Target, the ribosomal silencing factor RsfS from an unclassified Candidatus Omnitrophota bacterium: MKAQQKIDLICKAAYGKKAEEIVIMEMNGRSSFCDCFILMSAPSTVRVRAIVDFIGESMKKKGLSLKHREGYAECTWVLLDYGEVVVHVFHHPTRLFYALENLWGDAPKRNFIK

Starting design, an antibody Fv with a heavy chain (HC) and a light chain (LC), each numbered sequentially: VH: EVQLLESGGGLVQPGGSLRLSCAASGFTVSDNNMAWVRQAPGKGLEWVSLLISYIDATYYADSVKGRFTISRDNSKNTLFLQMNRLRVEDTAVYFCVRLDSDYPFLFDLWGRGTLVTVSS VL: DIQMTQSPSTLSASVGDRVTMTCRASQTVENVLAWYQQKPGKAPKLLIYQASTLYSGIPSRFSGSGSGTEFTLTISSLQPDDVATYYCQQRLYTPTFGLGTKVEIK

In silico complex, binder last:
């Protein structure tokens, strides 16, 4: 599955579970790690877990495997590595602190629409 | 045995520089989130800097931003803190710490610390 | 920044006593709170995380409770080895620590 198809599936699943402030950052050579970050927020750790779980279910149904996961036990910041796409699901206060958007401030960014 | 050992502390004048090292054994620095925490003499604890290893992201407390740089050398299994433009208020014991990957800012392993004294 | 206020500053008790100390946050930190023990001249050691979960290898006489803005660390039966300063740390925001509670043996 191409990177844009992964992005679409992830964002739609997250939006369906009420993820907020969904931002797509194009890393394109700014990191050797991945092509794209998807950032999103939730108002509680319970909502973070629900979003993460549904993204996981949706990706698994399409036969897409998770390479790595961090932060799931507490759900203040969950990192999901799907290869060329890395998803970051934050509880609101934690997102404000880490401010990943600012670390690679020159990376092209777009909001998920819908 | 799992441990962290800091070195490089000492006496330095205001405006000077020091480089702290933290040698890890029993685990791999590149597989773990790492941080520096400091404690001024007779005072409480203050987080200084953080490295999120999986995405190679670095963070700094406002009090040191622009002056301190956290880094690592994976071939030596060593974490560093480059401290520039040191001030008297930077005087502290500096601890190298490891974080649990599932619990942000949870410091589950501490080194013994190295003393930095900034004084005329 | 979230201010963490610990009380009492110093606590004196006898071996075997139940010891209780408190930590208050200036705004809710939910359950994202940790407790550390620091013996004189030593590095801090993690005791408890998520307000009440005991870290691996920590004696069961240590327990934590609370959520939101008020948290308690309890030592059910004080031992000589427990002479230390205890720090709370919130981890929901930019991490901040209390100033500590020093525990002494009478």
């Amino acid at each position: 599955m191409k990177a844009q198809q992964k992005i679409d599936l992830i964002c739609k699943a997250a939006y369906g579970k009420k993820a907020e402030e969904i931002v797509i950052m194009e890393m394109n050579g700014r990191s050797s790690f991945c092509d794209c970050f998807i950032l999103m927020s939730a108002p509680s750790t319970v909502r973070v877990r629900a979003i993460v779980d549904f993204i996981g279910e949706s990706m698994k149904k399409k036969g897409l495997s998770l390479k790595h996961r961090e932060g799931y036990a507490e759900c203040t910041w969950v990192l999901l590595d799907y290869g060329e796409v890395v998803v970051h699901v934050f509880h609101h206060p934690t997102r404000l602190f880490y401010a990943l958007e600012n670390l690679w401030g020159d990376a092209p960014k777009r909001n998920f629409i819908k | 045995e799992v441990q962290l050992l800091e070195s490089g502390g000492g006496l330095v004048q205001p405006g000077g520089s020091l480089r702290l090292s933290c040698a890890a054994s029993g685990f791999t620095v590149s597989d773990n989130n790492m941080a520096w925490v400091r404690q001024a003499p007779g005072k409480g604890l203050e987080w200084v800097s953080l490295l999120i290893s999986y995405i190679d992201a670095t963070y700094y407390a406002d009090s040191v931003k622009g002056r301190f740089t956290i880094s690592r050398d994976n071939s030596k299994n060593t974490l560093f803190l480059q401290m520039n433009r040191l001030r008297v208020e930077d005087t502290a014991v500096y601890f190298c710490v490891r974080l649990d990957s599932d619990y942000p800012f949870l410091f589950d392993l501490w080194g013994r610390g190295t003393l930095v004294t900034v004084s005329s | 920044d979230i201010q963490m206020t610990q009380s009492p500053s110093t606590l004196s008790a006898s071996v075997g006593d139940r010891v209780t100390m408190t930590c208050r946050a200036s705004q809710t930190v939910e359950n994202v709170l940790a407790w550390y023990q620091q013996k004189p001249g030593k590095a801090p050691k993690l005791l408890i995380y998520q307000a009440s979960t005991l870290y691996s290898g920590i004696p069961s006489r240590f327990s934590g409770s609370g959520s939101g803005t008020e948290f308690t660390l309890t030592i059910s039966s004080l031992q000589p080895d427990d002479v230390a300063t205890y720090y709370c740390q919130q981890r929901l925001y930019t991490p901040t620590f209390g100033l500590g509670t020093k525990v002494e043996i009478k």

Every structure and every ranking below is computed: a structure prediction model judged how each change affects binding, and nothing was measured in the laboratory.

## Variant 1: HC A57->N / LC E30->R

The variant HC A57->N / LC E30->R is strongly disfavored by the calculation, and the starting design remains the baseline. HC A57, in CDR-H2, lies lightly against target L103 and W104. Asparagine makes fuller contact with both and adds a hydrogen bond to W104. LC E30, in CDR-L1, hydrogen-bonds to target H91 in the baseline, whereas R30 only rests against that histidine. A plausible reason for the drop is the exchange of an acid for a base beside H91, which can itself carry positive charge. The two substitutions were made together, however, so neither can be blamed alone, and the added contacts at position 57 do not rescue the pair.

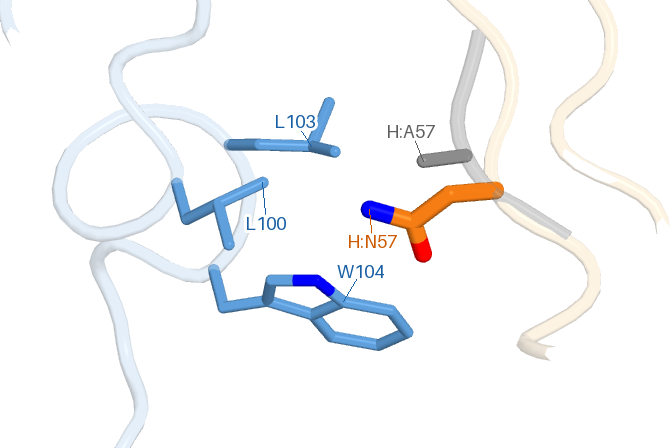
HC A57->N beside target residues L100, L103 and W104, with the old side chain in gray, the new one in orange and the target's residues in blue. These views use one predicted model apiece and draw its polar contacts as dashes; some don't hold up in repeat predictions, and the text doesn't count them.

## Variant 2: HC N33->S / HC I52->E

The double substitution HC N33->S / HC I52->E ranks far lower than the baseline and is not kept. In the baseline, N33 of CDR-H1 comes only marginally near target E70, while I52 of CDR-H2 lies against the target's W77. The model settles on no reliable placement for either new side chain, so there are no new contacts to interpret. Glutamate puts a negative charge where a greasy side chain had met an aromatic one, with the acidic E70 nearby; that mismatch may contribute. The share owed to N33->S cannot be separated out.

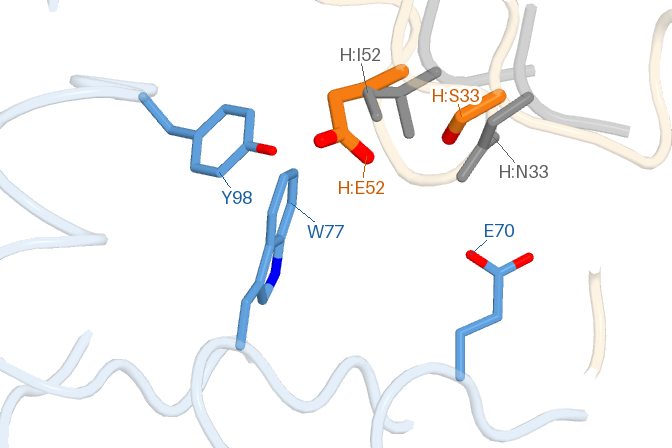
HC I52->E and HC N33->S, laid onto the earlier design's pose, near target residues E70, W77 and Y98.

## Variant 3: HC Y54->L / HC S101->R

With HC Y54->L / HC S101->R, the predicted effect is strongly negative, and the baseline is unchanged. Y54, in CDR-H2, touches target H68 and L79 and both contacts and hydrogen-bonds to D81. Leucine retains only the L79 contact. In CDR-H3, S101 sits against target E70 and shares a backbone-to-backbone hydrogen bond with G71; R101 has only faint contact with either residue. The neighboring HC D102 also loses its hydrogen bond to the backbone of target Y72. Leucine cannot hydrogen-bond through its side chain, which may explain part of the loss, since D81 is left without a partner at position 54. Arginine might have been expected to suit the acidic E70, but the model shows no such pairing.

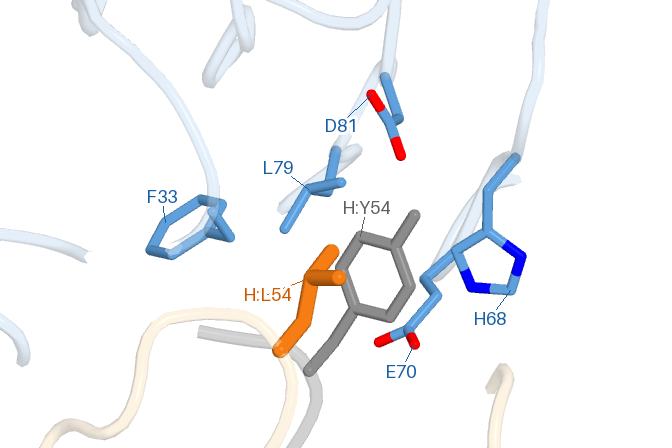
HC Y54->L near target residues F33, H68, E70, L79 and D81.

## Variant 4: HC I52->Y

The single substitution HC I52->Y is predicted to be about neutral, and the baseline is retained. Position 52 in CDR-H2 faces target W77. Tyrosine keeps that contact, extends to L79 and gains a hydrogen bond to E70. On paper this is a richer set of interactions, yet the ranking hardly moves, and the contacts do not explain why. What the variant does show is that this position can hold a large aromatic side chain without a predicted penalty.

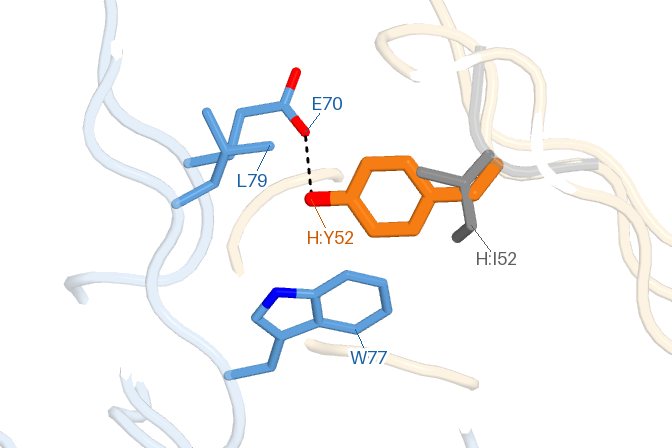
HC I52->Y near target residues E70, W77 and L79.

## Variant 5: HC D102->E

The substitution HC D102->E is favored by the calculation and becomes part of the new baseline. D102, in CDR-H3, hydrogen-bonds through its side chain to the backbone of target G71 and Y72, and lies against G71 and A73. Glutamate keeps all of this and adds a hydrogen bond to the backbone of A73. The negative charge is the same and the side chain slightly longer, so the likeliest reading is that the extra length helps it serve more of this loop. The gain comes despite a lost contact between LC L92 and target H91.

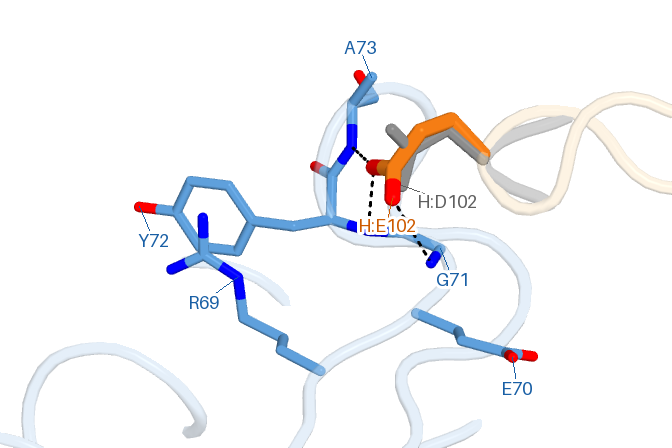
HC D102->E near target residues R69, E70, G71, Y72 and A73.

## Variant 6: LC R91->H

The substitution LC R91->H ranks far lower than the new baseline and is not carried forward. R91, in CDR-L3, forms a salt bridge with target E74. Histidine has only slight contact with that glutamate. Around it, LC Q50 loses its hydrogen bond to E74, and HC E102 loses its contact and hydrogen bond with G71, while LC L92 gains contact with H91 and a backbone hydrogen bond to T94. Because this is a single substitution, the drop belongs to position 91. Histidine is shorter and usually less positively charged than arginine, which probably leaves E74 poorly paired.

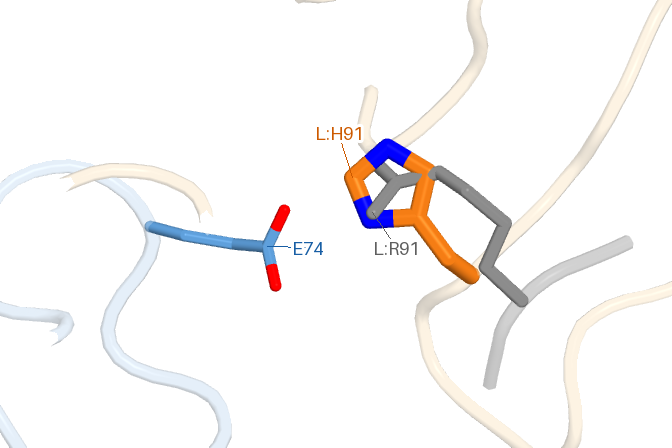
LC R91->H near target residue E74.

## Variant 7: HC Y54->R / HC S101->L

The pair HC Y54->R / HC S101->L is predicted to be beneficial, and both substitutions enter the baseline. R54 replaces the tyrosine's hydrogen bond to target D81 with a salt bridge and keeps contact with H68 and L79, though it gives up F33. L101 rests against the target's E70 while preserving the backbone-to-backbone hydrogen bond with G71. Elsewhere, HC N33 gains a hydrogen bond to E70, and HC E102 loses its contact and hydrogen bond with G71. Opposite charges meeting at D81 offer a reasonable explanation, but the contribution of L101 is not isolated.

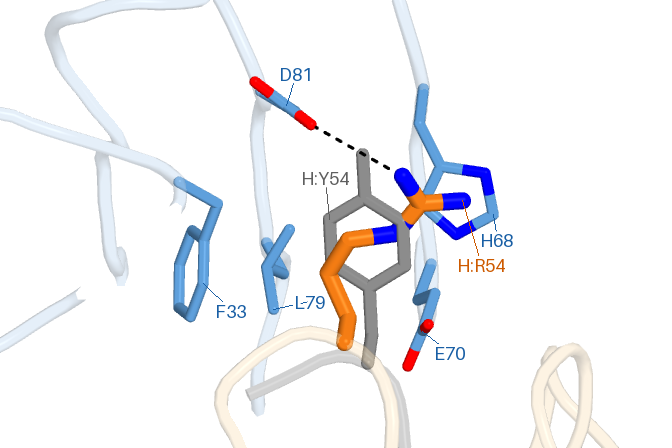
HC Y54->R near target residues F33, H68, E70, L79 and D81.

## Variant 8: HC F105->Y / LC L92->M

For HC F105->Y / LC L92->M the predicted effect is negative, and the baseline stands. F105, in CDR-H3, touches target F97 and Y98; tyrosine retains only Y98. In CDR-L3, L92 lies against target P93 and makes a backbone hydrogen bond to T94, whereas M92 has just passing contact with H91 and T94. LC E30 also loses its hydrogen bond to H91. Adding a polar hydroxyl beside the greasy F97 may be unhelpful, but the light-chain change could matter as much.

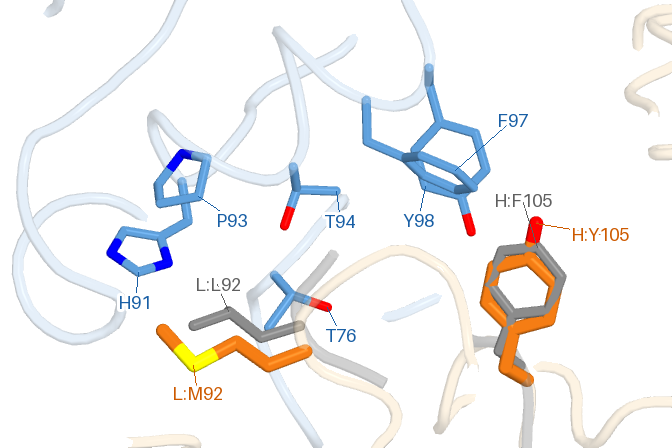
LC L92->M and HC F105->Y near target residues T76, H91, P93, T94, F97 and Y98.

## Variant 9: LC R91->N / LC P95->G

The variant LC R91->N / LC P95->G ranks lower than the baseline and is dropped. Both positions are in CDR-L3. R91 holds its salt bridge with target E74; N91 only grazes that residue. P95 sits against target F97, and glycine, which has no side chain to offer, makes no lasting contact with the target. LC V32 moves into contact with E74, evidently without compensating. Loss of the positive charge facing E74 is a likely factor, in line with R91->H, although P95->G may share the blame.

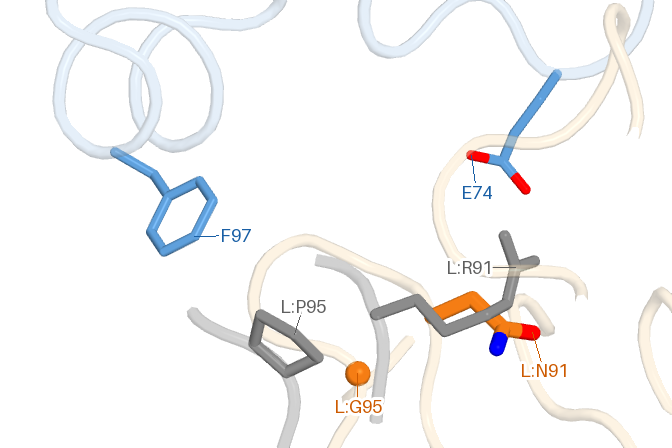
LC R91->N and LC P95->G near target residues E74 and F97.

## Variant 10: HC Y103->R

The substitution HC Y103->R is disfavored by the calculation, leaving the baseline in place. Y103, in CDR-H3, lies across target A73 and E74. Arginine stays against E74 but no longer touches A73. A positive charge near a glutamate might look attractive, yet the model reports no salt bridge. Since nothing else was changed, the drop can be assigned to this position, and the lost contact between tyrosine and the small, nonpolar A73 is one possible cause.

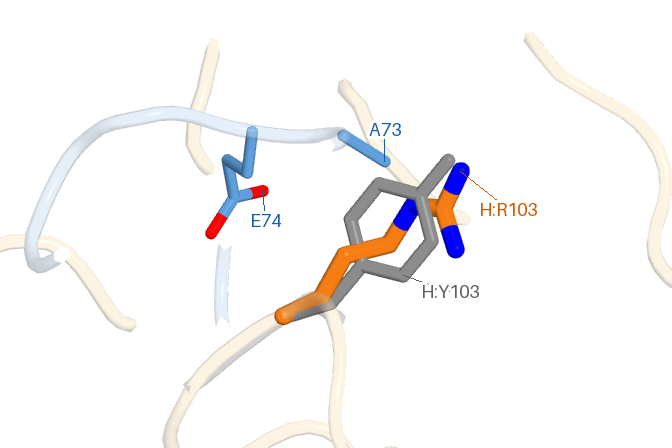
HC Y103->R near target residues A73 and E74.

## Variant 11: HC R54->N / HC L101->I

The combination HC R54->N / HC L101->I is predicted to be strongly deleterious, and the baseline keeps R54 and L101. N54 still touches target H68 and hydrogen-bonds to D81, but the salt bridge and the contact with L79 are gone. I101 makes the same contacts as leucine, with E70 and the backbone of G71. HC W47 also loses F97, and HC I55 loses F33. The contacts therefore point toward position 54, where a shorter, uncharged side chain replaces arginine, though they cannot rule out an effect from isoleucine.

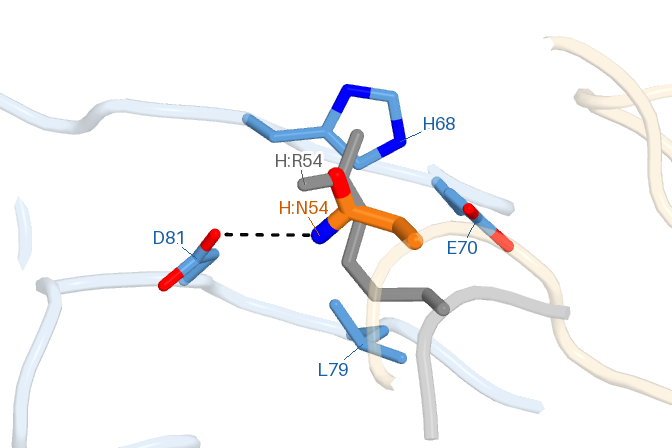
HC R54->N near target residues H68, E70, L79 and D81.

## Variant 12: HC F105->W / LC R91->N

The variant HC F105->W / LC R91->N ranks far below the baseline and is not adopted. W105 touches and hydrogen-bonds to target Y98 but gives up F97. N91 hydrogen-bonds to E74 in place of arginine's salt bridge. In CDR-H2, Y59 loses its hydrogen bond to the backbone of Y98 and I55 loses W77, although Y59 now meets W77 and HC P104 meets G71. The bulk of tryptophan may disturb its surroundings, and the missing charge at position 91 may also count; the pair cannot be untangled.

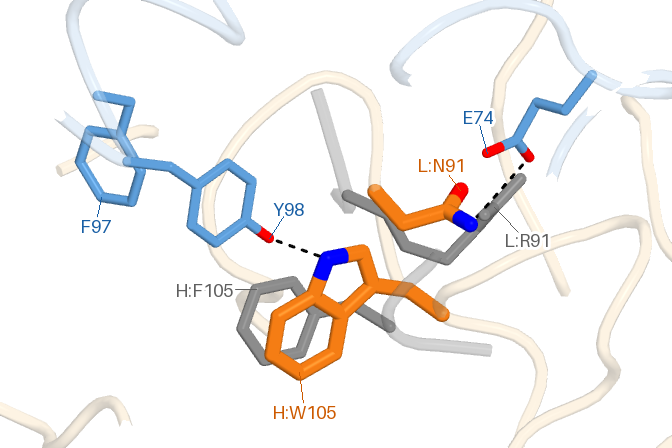
HC F105->W and LC R91->N near target residues E74, F97 and Y98.

## Variant 13: HC A57->G / HC Y103->F

The pair HC A57->G / HC Y103->F has a strongly negative predicted effect, so the baseline does not change. F103 keeps tyrosine's contacts with target A73 and E74, and G57 still lies near L103 but no longer near W104. Larger differences appear elsewhere: HC N33 loses its hydrogen bond to E70, and HC I55 loses F33 and H88, while HC R54 gains a salt bridge with E70. The direct contacts do not account for so large a drop, and neither substitution can be singled out.

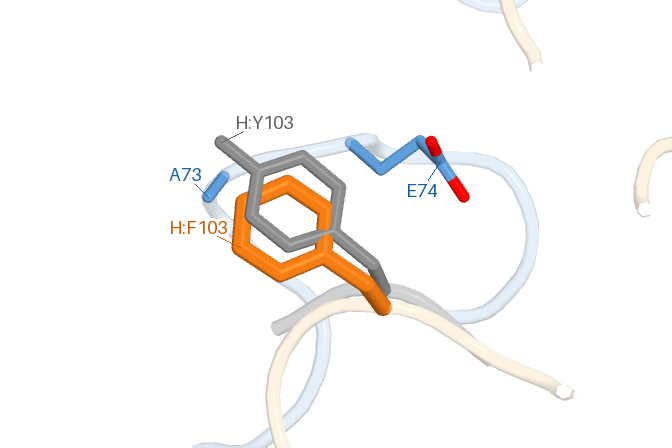
HC Y103->F near target residues A73 and E74.

## Variant 14: HC I55->F / LC E30->S

The double substitution HC I55->F / LC E30->S is strongly disfavored by the calculation and is set aside. I55, in CDR-H2, nestles among target F33, F37, W77, H88 and L100. Phenylalanine gives up L100 but reaches L79 and W104, so it is hardly short of contacts. LC S30, by contrast, has no stable contact with the target, and the hydrogen bond to H91 disappears. HC R54 also loses L79. Serine's small, uncharged side chain may be the weaker link, but phenylalanine's extra bulk could be costly too.

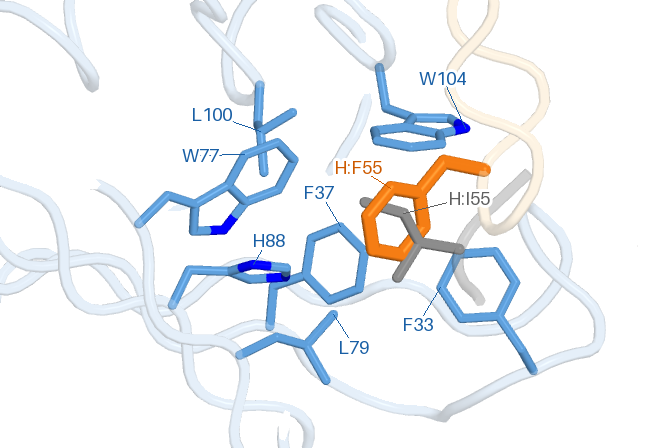
HC I55->F near target residues F33, F37, W77, L79, H88, L100 and W104.

## Variant 15: HC I52->D / LC T94->M

The variant HC I52->D / LC T94->M ranks far lower, and the baseline is kept. I52 lies against target W77, and LC T94, in CDR-L3, against F97. Neither replacement is placed with confidence, so their contacts cannot be read. As with glutamate at position 52, an acid facing an aromatic surface is a probable mismatch. Methionine is greasy and might have been expected to tolerate F97; its own effect stays unknown here.

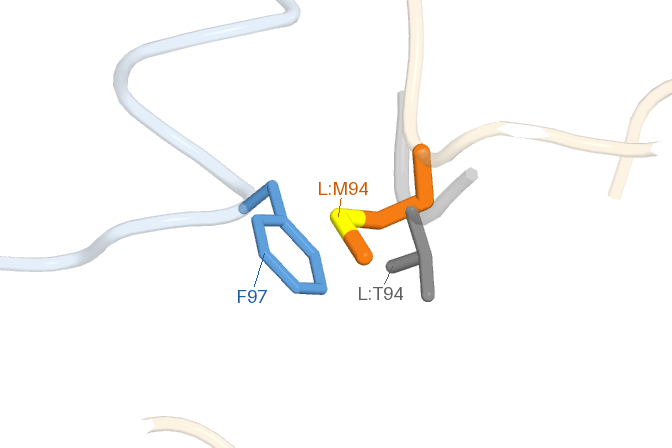
LC T94->M near target residue F97.

## Variant 16: HC Y103->W / HC P104->V

The neighboring substitutions HC Y103->W / HC P104->V are predicted to be strongly deleterious and are not retained. W103 keeps the contacts with target A73 and E74. P104 sits against E74, while V104 makes only light contact with E74, T76, W77 and Y98. HC Y59 loses its hydrogen bond to the backbone of Y98. Replacing proline may loosen this part of CDR-H3, and tryptophan adds bulk, but the contacts do not show which matters more.

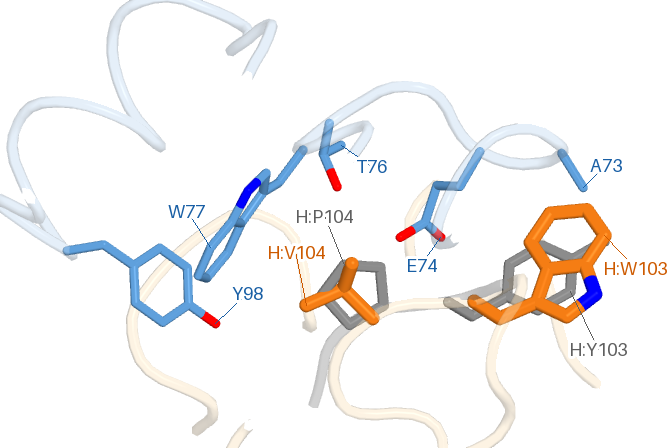
HC Y103->W and HC P104->V near target residues A73, E74, T76, W77 and Y98.

## Variant 17: LC E30->Q / LC V32->M

The CDR-L1 pair LC E30->Q / LC V32->M is disfavored, and the baseline remains as it was. Q30 is close in size to glutamate but uncharged, and it loses the hydrogen bond to target H91, keeping only slight contact. M32 meets E74 and T76 more fully than valine does. Farther away, HC W47 loses F97, LC L92 its backbone hydrogen bond to T94, and LC Y93 its contact with P93. The missing negative charge beside H91 is a plausible cause, with M32 a possible contributor.

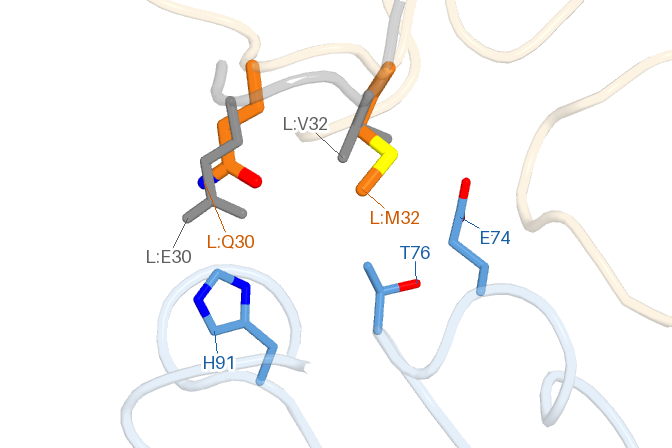
LC V32->M and LC E30->Q near target residues E74, T76 and H91.

## Variant 18: HC D108->V / LC T94->L

The variant HC D108->V / LC T94->L is favored by the calculation, and both substitutions join the baseline. Position 108, near the end of CDR-H3, has no stable contact with the target before or after. L94 keeps threonine's contact with target F97 and adds Y98. Nearby, HC F105 reaches W77, LC Y93 reaches F97, and LC R91 gains a backbone hydrogen bond to Y98. In exchange, HC W47 loses F97, and HC I55 loses F33 and W77. A larger greasy side chain suits this aromatic patch, which may explain the gain, but any indirect effect of V108 is untested.

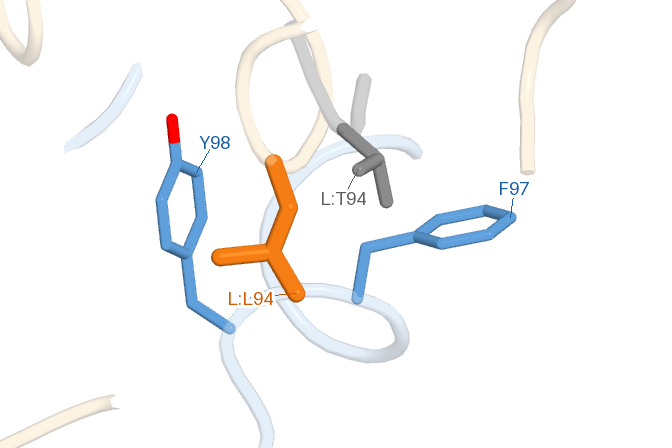
LC T94->L near target residues F97 and Y98.

## The final design

The last baseline is the best design overall and is predicted to bind far better than the start. It carries HC Y54->R, S101->L, D102->E and D108->V, together with LC T94->L.

Final design: VH: EVQLLESGGGLVQPGGSLRLSCAASGFTVSDNNMAWVRQAPGKGLEWVSLLISRIDATYYADSVKGRFTISRDNSKNTLFLQMNRLRVEDTAVYFCVRLDLEYPFLFVLWGRGTLVTVSS VL: DIQMTQSPSTLSASVGDRVTMTCRASQTVENVLAWYQQKPGKAPKLLIYQASTLYSGIPSRFSGSGSGTEFTLTISSLQPDDVATYYCQQRLYLPTFGLGTKVEIK

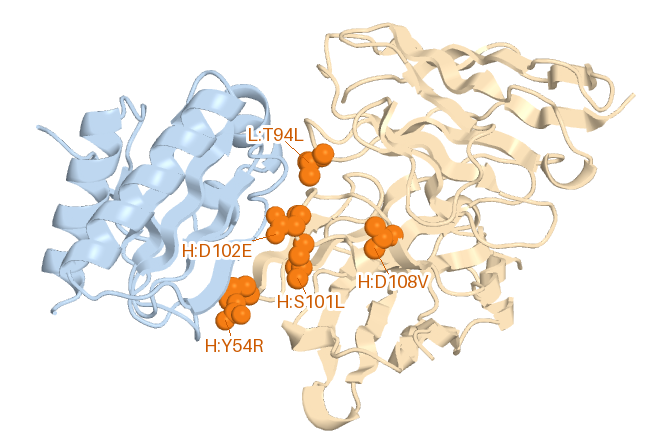
The whole final complex, with the target in pale blue, the binder in pale orange and the side chains that differ from the start shown as orange spheres.

## What this target favors in a binder

The predictions favor matching charge at the edges of the site and greasy or aromatic side chains at its center. At HC 54, arginine suits target D81; leucine and asparagine both accompany large predicted losses, though always alongside a change at HC 101. At LC 91, arginine should be kept for E74: histidine alone is strongly disfavored, and asparagine fares poorly in both of its pairings. At LC 30, glutamate serves H91, and arginine, serine and glutamine all appear in lower-ranked variants, each with a second substitution.

The target's G71 to E74 loop favors glutamate at HC 102, the clearest single gain, and tyrosine at HC 103, where arginine alone ranks lower. Phenylalanine and tryptophan at HC 103 were tried only in losing pairs.

Around target W77, F97 and Y98, the predictions favor phenylalanine at HC 105 and, less certainly, leucine at LC 94. HC 52 accepts isoleucine or tyrosine, while acids there coincide with steep losses. Isoleucine at HC 55 and alanine at HC 57 are the safer choices, although their replacements were never tested alone. The main things to avoid are acids facing W77, the loss of charge opposite D81, E74 or H91, and the assumption that more contacts mean a better predicted binder.